Designing a minibinder against a RiboL-PSP-HEPN domain protein

The target is a RiboL-PSP-HEPN domain-containing protein from a Gemmatimonadota bacterium.

Target sequence: MSILAALEAAFRMDFLQRCYKRQKDSLSRSFRTLYQDKGQYVPLGDIFLQWKSHSTVPRSIISELEQAFKYRHWLAHGRYWTLKIGREYDYDDIYTLAESIYNSFPFEE

Starting binder sequence: DNEPILRFLSAANRFIRAFLKLLFAPSGSRSELRQEFRREQQEAKRAFREMMRDGRFSEEVRRDMTELYDFAMDLRDEVVRHQ

Predicted starting complex, target first:
Amino acid sequence: MSILAALEAAFRMDFLQRCYKRQKDSLSRSFRTLYQDKGQYVPLGDIFLQWKSHSTVPRSIISELEQAFKYRHWLAHGRYWTLKIGREYDYDDIYTLAESIYNSFPFEE
Amino acid sequence: DNEPILRFLSAANRFIRAFLKLLFAPSGSRSELRQEFRREQQEAKRAFREMMRDGRFSEEVRRDMTELYDFAMDLRDEVVRHQ
């Protein structure tokens, strides 16, 4: 889904910005450690974990992101026979999540 | 000391946000947001070219940034299709 792809790119670009700016806050430091360990192709879940651990962003938003991207992964890899916990996400759910992120998430400028 | 990379990443991020703004816009404001989207696209292109022209960056970094740039530029096709 192109909306989730755009969101993923936003989070990865923000991750790299914070790594290259070398700011001293705990989120930026955790990102640089992660980048040293795993490079640019760090799993998106690891990025979300740092947001949960090192920011004041409501955890419910991060959890929604995690579930949405797990659902996308499940769809890509054989969804009919691997019933997982978590919810399904239709286009409207993804649209609503992306709108929430667009309006409130503290991406680096 | 990563100024060209930071300029590109910042411009690319603004372009993605402009894409999302346009995607969520009420129909009455789309013309203004489409102009913003096009301006941010041009800024991201300029920043990318300046970064690549700089010559300081490793082949790995240049390849990685090219992948991000190509993704960002492909978003334009999504906007055209949804209008």

Every structure and every shift in binding described here comes from computation, not experiment.

Step 1. Problem: What does L6N do in the binder's first helix? Solution: Predicted affinity falls sharply. Leu6 packs against the target's Gln17, Tyr20 and Lys21, while asparagine reaches only Tyr20. A small polar group probably cannot cover this patch as leucine does. The starting design remains the parent sequence.

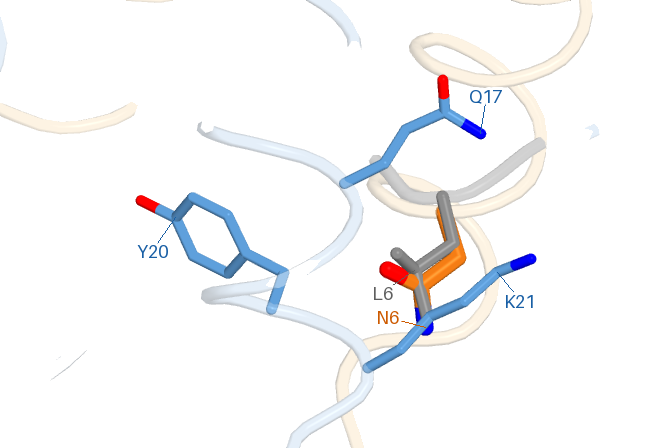
L6N beside target Gln17, Tyr20 and Lys21, with the old side chain gray, the new one orange and the target's residues blue. The close-ups each come from a single predicted structure, whose polar contacts are dashed; the text goes by what most predictions agree on, which may be fewer bonds.

Step 2. Problem: How do L6F and L9I, both in helix 1, fare together? Solution: The pair is predicted to be strongly deleterious and is dropped. Leu6 has its three partners and Leu9 rests on the target's Leu16 and Gln17, but the variant cannot be placed reliably. Shape may matter as well as hydrophobicity, though neither substitution can be singled out.

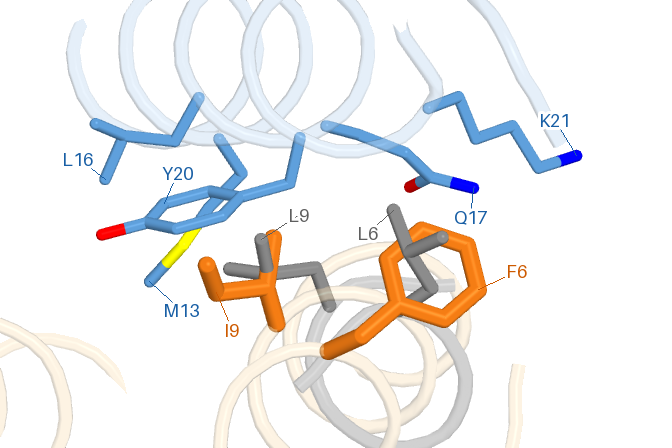
L6F and L9I near target Leu16, Gln17, Tyr20 and Lys21.

Step 3. Problem: What follows from D64Q in helix 3? Solution: It is predicted to be neutral. Aspartate touches the target's Gln40; the longer glutamine also reaches Leu16 and hydrogen-bonds to Tyr35. These additions bring no evident advantage, so Asp64 stays.

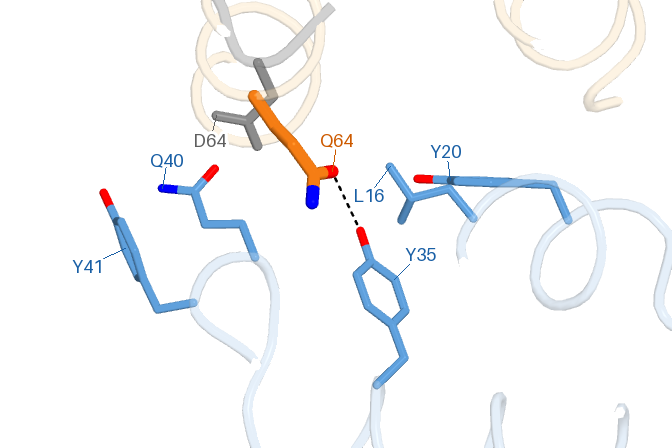
D64Q with target Leu16, Tyr35 and Gln40.

Step 4. Problem: Does L23I, late in helix 1, change anything? Solution: Predicted affinity holds steady. Leucine only grazes the target's Ile3 and Tyr95, and isoleucine packs on both, but binder Leu68 loses target Met13. The parent sequence stands.

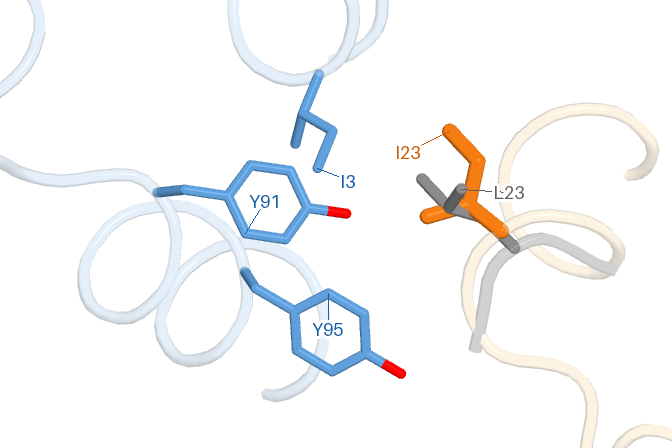
L23I with target Ile3 and Tyr95.

Step 5. Problem: What happens with L9W and I16V in helix 1? Solution: The modelled interface deteriorates badly, and both are discarded. In the parent sequence, Leu9 meets target Leu16 and Gln17, and Ile16 covers Ala6, Ala9, Ala10 and Met13. The variant has no trustworthy bound arrangement, so crowding by tryptophan and a gap left by valine are only possibilities.

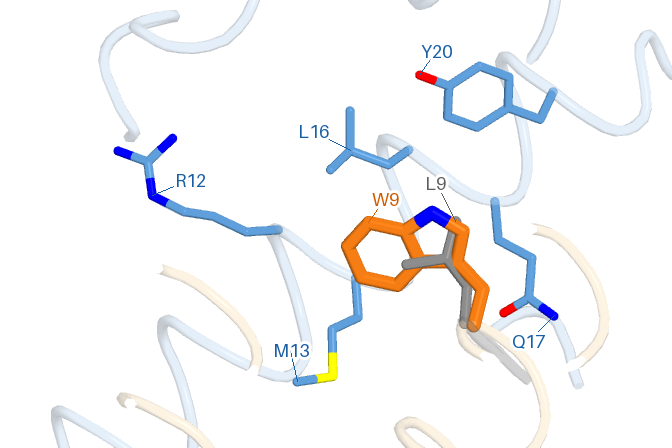
L9W near target Met13, Leu16, Gln17 and Tyr20.

Step 6. Problem: How does a charge at binder position 23, L23E, behave? Solution: The predicted effect is neutral. Leucine's faint contacts give way to a backbone hydrogen bond with target Tyr91, while binder Phe24 loses target Glu99 and Tyr102. Position 23 seems peripheral enough to accept a charge, but Leu23 stays.

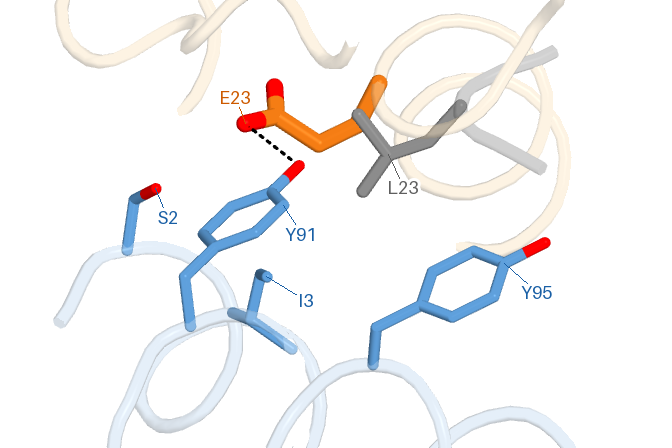
L23E with target Ile3, Tyr91 and Tyr95.

Step 7. Problem: And the neighbouring substitution, F24E? Solution: Predicted binding is essentially unchanged. Phe24 lies across the target's Tyr95, Ala98, Glu99 and Tyr102; glutamate keeps only Tyr95 and sits near the like-charged Glu99. New packing by binder Leu9, Arg17 and Leu20 may compensate. Phe24 is retained.

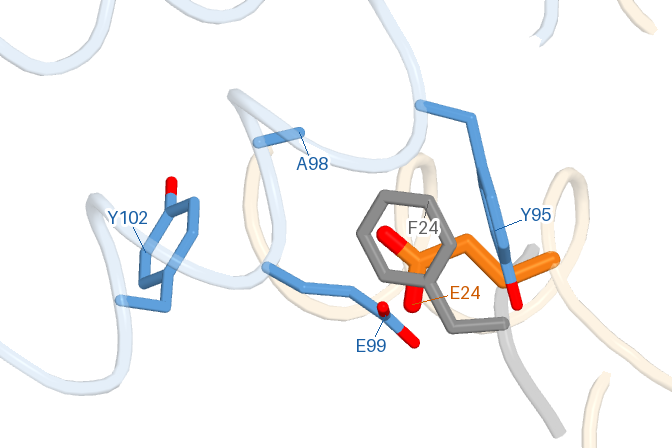
F24E with target Tyr95, Ala98, Glu99 and Tyr102.

Step 8. Problem: What is the effect of I5H, near the start of helix 1? Solution: It is predicted to weaken binding greatly and is rejected. Histidine packs on target Tyr20 as isoleucine does, but binder Asn2 loses both its packing and its hydrogen bond there. The more polar ring may unsettle this end of the helix.

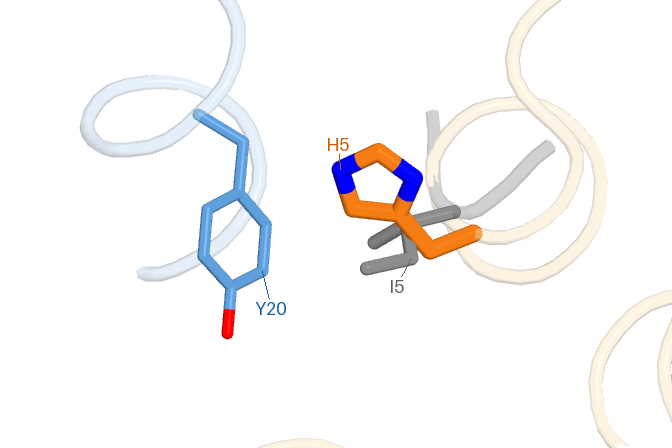
I5H with target Tyr20.

Step 9. Problem: What do L9M and F24N do in combination? Solution: Predicted affinity drops steeply, so neither is kept. Met9 holds target Leu16 but trades Gln17 for Tyr20, and Asn24 retains only Tyr95 of phenylalanine's four partners. The tolerance of F24E casts suspicion on position 9, without proving it responsible.

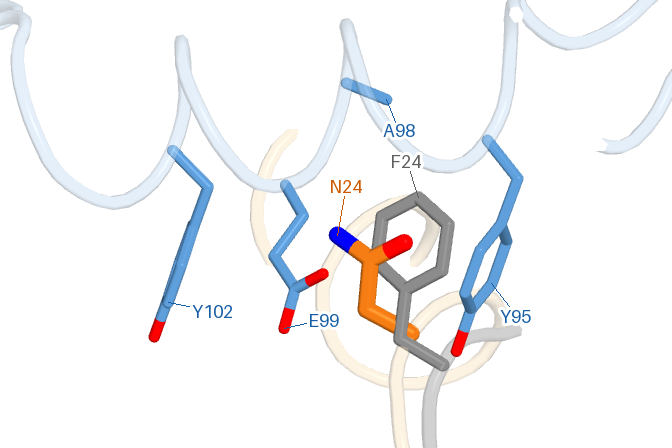
F24N with target Tyr95, Ala98, Glu99 and Tyr102.

Step 10. Problem: What comes of N13Q, midway along helix 1? Solution: The substitution is predicted to be beneficial. Asparagine hydrogen-bonds to target Gln17, whereas glutamine packs on Ala10 and bonds to its backbone. One extra methylene seems to bring the amide to a better partner. Gln13 joins the parent sequence.

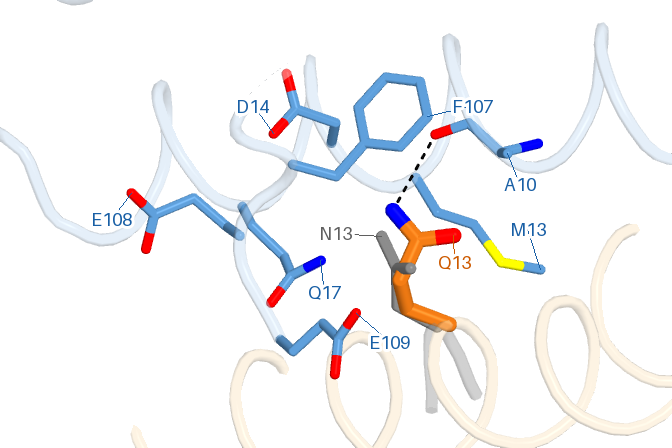
N13Q with target Ala10 and Gln17.

Step 11. Problem: How do R14K in helix 1 and F71S in helix 3 fare? Solution: Together they are predicted to be neutral and are not adopted. Arg14 has no stable partner, and lysine merely brushes target Glu109. Serine gives up Phe71's packing on target Ala5, Ala6 and Ala9, perhaps offset by new contacts from binder Ile16, Leu68 and Leu75.

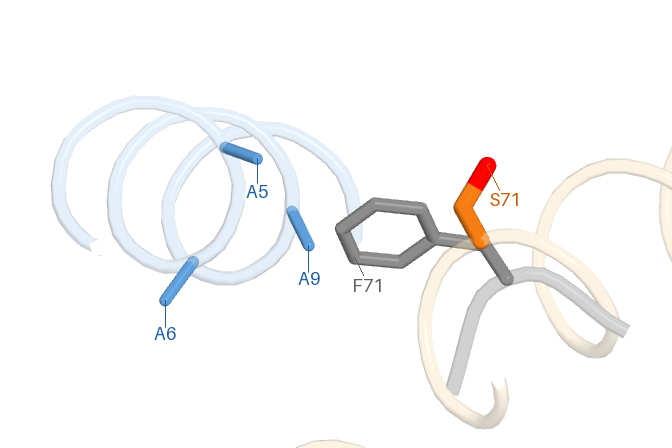
F71S with target Ala5, Ala6 and Ala9.

Step 12. Problem: What does L20K do in helix 1? Solution: Predicted affinity falls, and Leu20 stays. Leucine bridges the target's Ala6 and Tyr102, but lysine touches only Tyr102. This largely nonpolar site probably suits a charged group poorly.

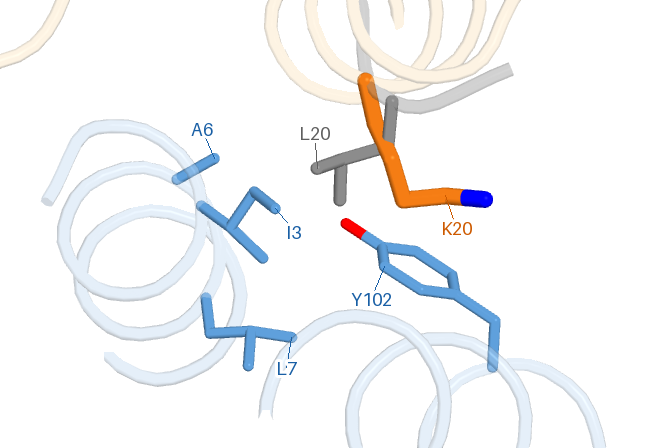
L20K with target Ala6 and Tyr102.

Step 13. Problem: What about L20Y at the same position? Solution: The modelled interface is about as good as before. Tyrosine keeps leucine's partners, adds target Ile3, Leu7 and Ala98, and hydrogen-bonds to the backbone of Ile3 and Leu7. The cost of burying a hydroxyl may cancel the extra packing. The parent sequence is unchanged.

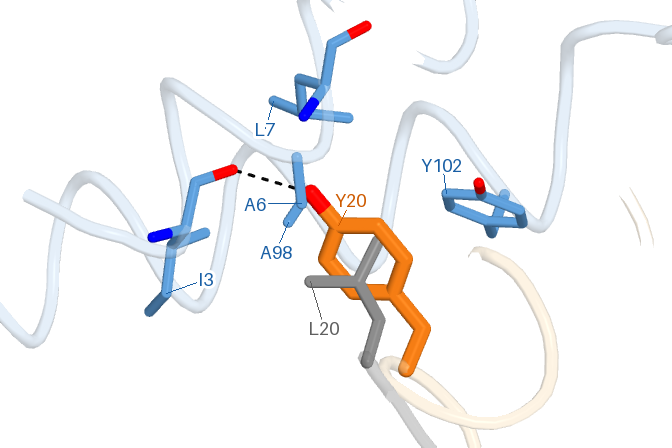
L20Y with target Ile3, Ala6, Leu7, Ala98 and Tyr102.

Step 14. Problem: Do L23N and F71L, on helices 1 and 3, make a difference? Solution: Predicted affinity hardly moves, and neither goes forward. Asn23 loosens leucine's contact with target Ile3, and Leu71 keeps only Ala9 of the three target alanines. Both positions again appear forgiving.

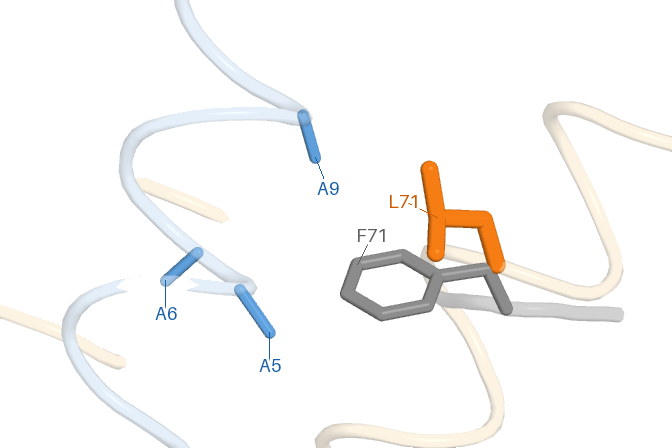
F71L with target Ala5, Ala6 and Ala9.

Step 15. Problem: How does D64Y in helix 3 compare? Solution: It is predicted to strengthen binding and enters the parent sequence. Asp64 here packs on target Gln40 and Tyr41 and hydrogen-bonds to Tyr41. Tyrosine keeps that packing, adds Leu16 and bonds instead to the Gln40 backbone, as binder Glu60 now does too. Since glutamine also reached Leu16, the broad ring may be what counts.

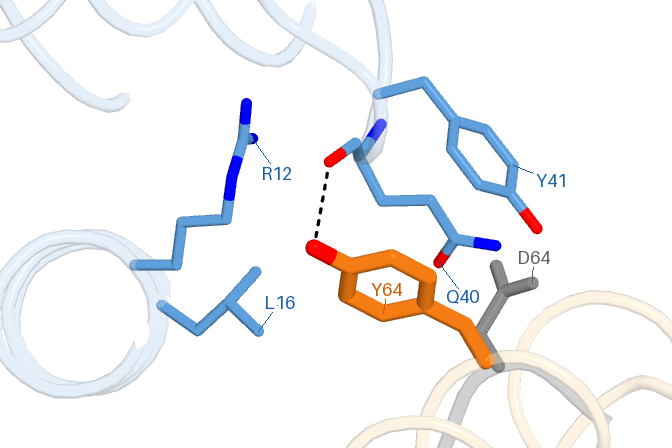
D64Y with target Leu16, Gln40 and Tyr41.

Step 16. Problem: What results from R14N and R17Y in helix 1? Solution: The predicted effect is severely deleterious, so both arginines stay. Arg17 packs on target Tyr102 and forms a salt bridge with Glu109; tyrosine touches only Phe107. Asn14 loses arginine's faint contact with Glu109, and binder Ser10 and Gln13 let go of that residue too. Losing this acidic anchor is a plausible cause, though the substitutions are not tested separately.

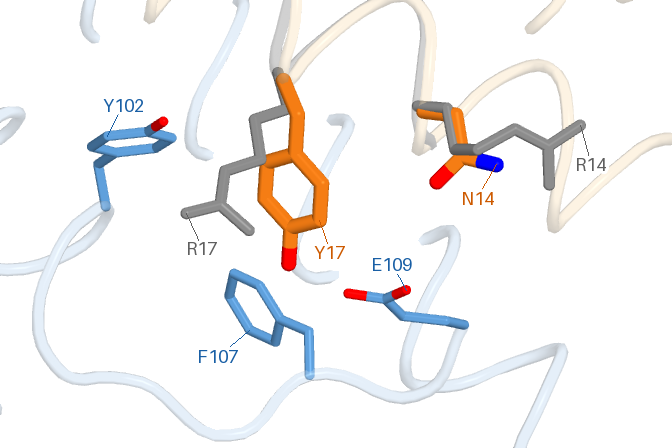
R14N and R17Y with target Tyr102, Phe107 and Glu109.

Step 17. Problem: What does Q13Y do in helix 1? Solution: The modelled interface deteriorates markedly. In the current parent sequence, Gln13 hydrogen-bonds to the backbone of target Ala10 and Glu108. Tyrosine keeps the packing on Ala10 and Glu109 and adds Phe107, but forms neither bond. The amide appears more valuable than bulk, and Gln13 remains.

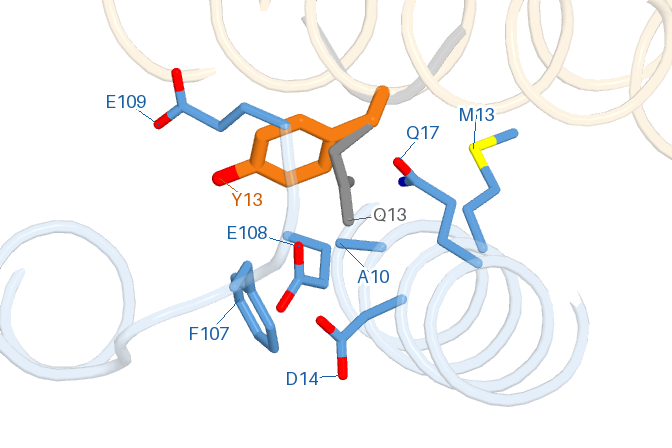
Q13Y with target Ala10, Phe107, Glu108 and Glu109.

Step 18. Problem: How does L23I behave in the present parent sequence? Solution: It is again predicted to be neutral and is left out. Leu23 now packs on target Ile3 and makes a backbone hydrogen bond to Tyr95, while isoleucine has no lasting contact. These interactions apparently contribute little.

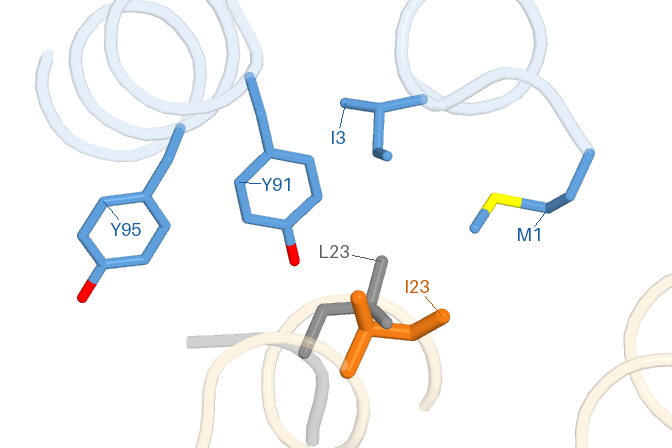
L23I with target Ile3 and Tyr95.

Step 19. Problem: What do L20F in helix 1 and E60D in helix 3 do together? Solution: Predicted affinity rises, and both are kept. Phe20 extends leucine's packing on target Ala6 and Tyr102 to Ile3, Leu7 and Ala98, while Asp60 preserves glutamate's backbone hydrogen bond to Gln40. Phenylalanine may offer tyrosine's packing without a buried hydroxyl, but its share of the gain cannot be separated from that of E60D.

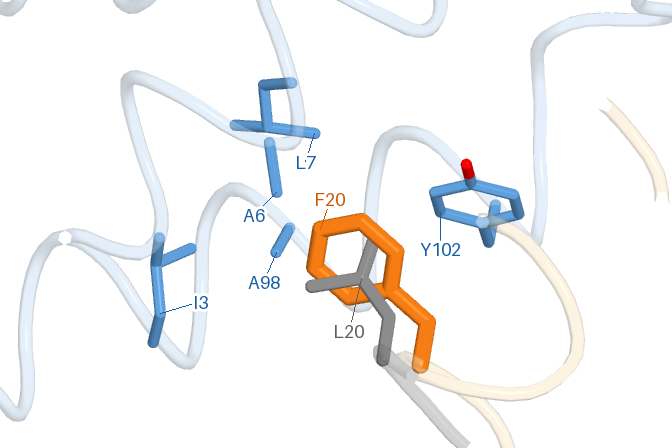
L20F with target Ile3, Ala6, Leu7, Ala98 and Tyr102.

The best design carries N13Q, L20F, E60D and D64Y. It has a confidently modelled interface and is predicted to bind far better than the starting design.

Final binder sequence: DNEPILRFLSAAQRFIRAFFKLLFAPSGSRSELRQEFRREQQEAKRAFREMMRDGRFSEDVRRYMTELYDFAMDLRDEVVRHQ

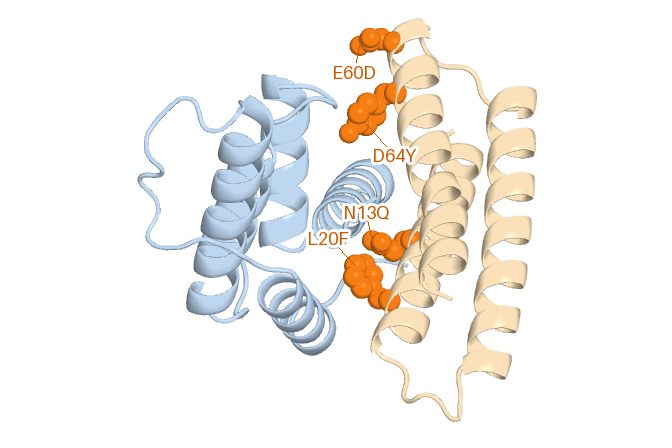
The final complex, with the target pale blue, the binder pale orange and the side chains that differ from the start as orange spheres.

So what does this target want? The predictions favor a hydrophobic stripe along binder helix 1. Ile5 and Leu6 meet the target around Tyr20, and polar replacements at either are very costly. Leu9 and Ile16, covering target Met13 and its neighbours, look worth keeping, although they are only ever changed in pairs of substitutions. Binder position 20 favors a nonpolar side chain between target Ala6 and Tyr102, with phenylalanine in the best design and lysine to be avoided.

Among polar contacts, the predictions favor glutamine at binder position 13, within hydrogen-bonding reach of the target backbone, over asparagine and especially tyrosine. They also support keeping Arg17 opposite target Glu109. On helix 3 they favor Tyr64 against target Leu16, Gln40 and Tyr41. Binder positions 23, 24 and 71 appear more tolerant, and extra contacts alone do not reliably raise predicted affinity.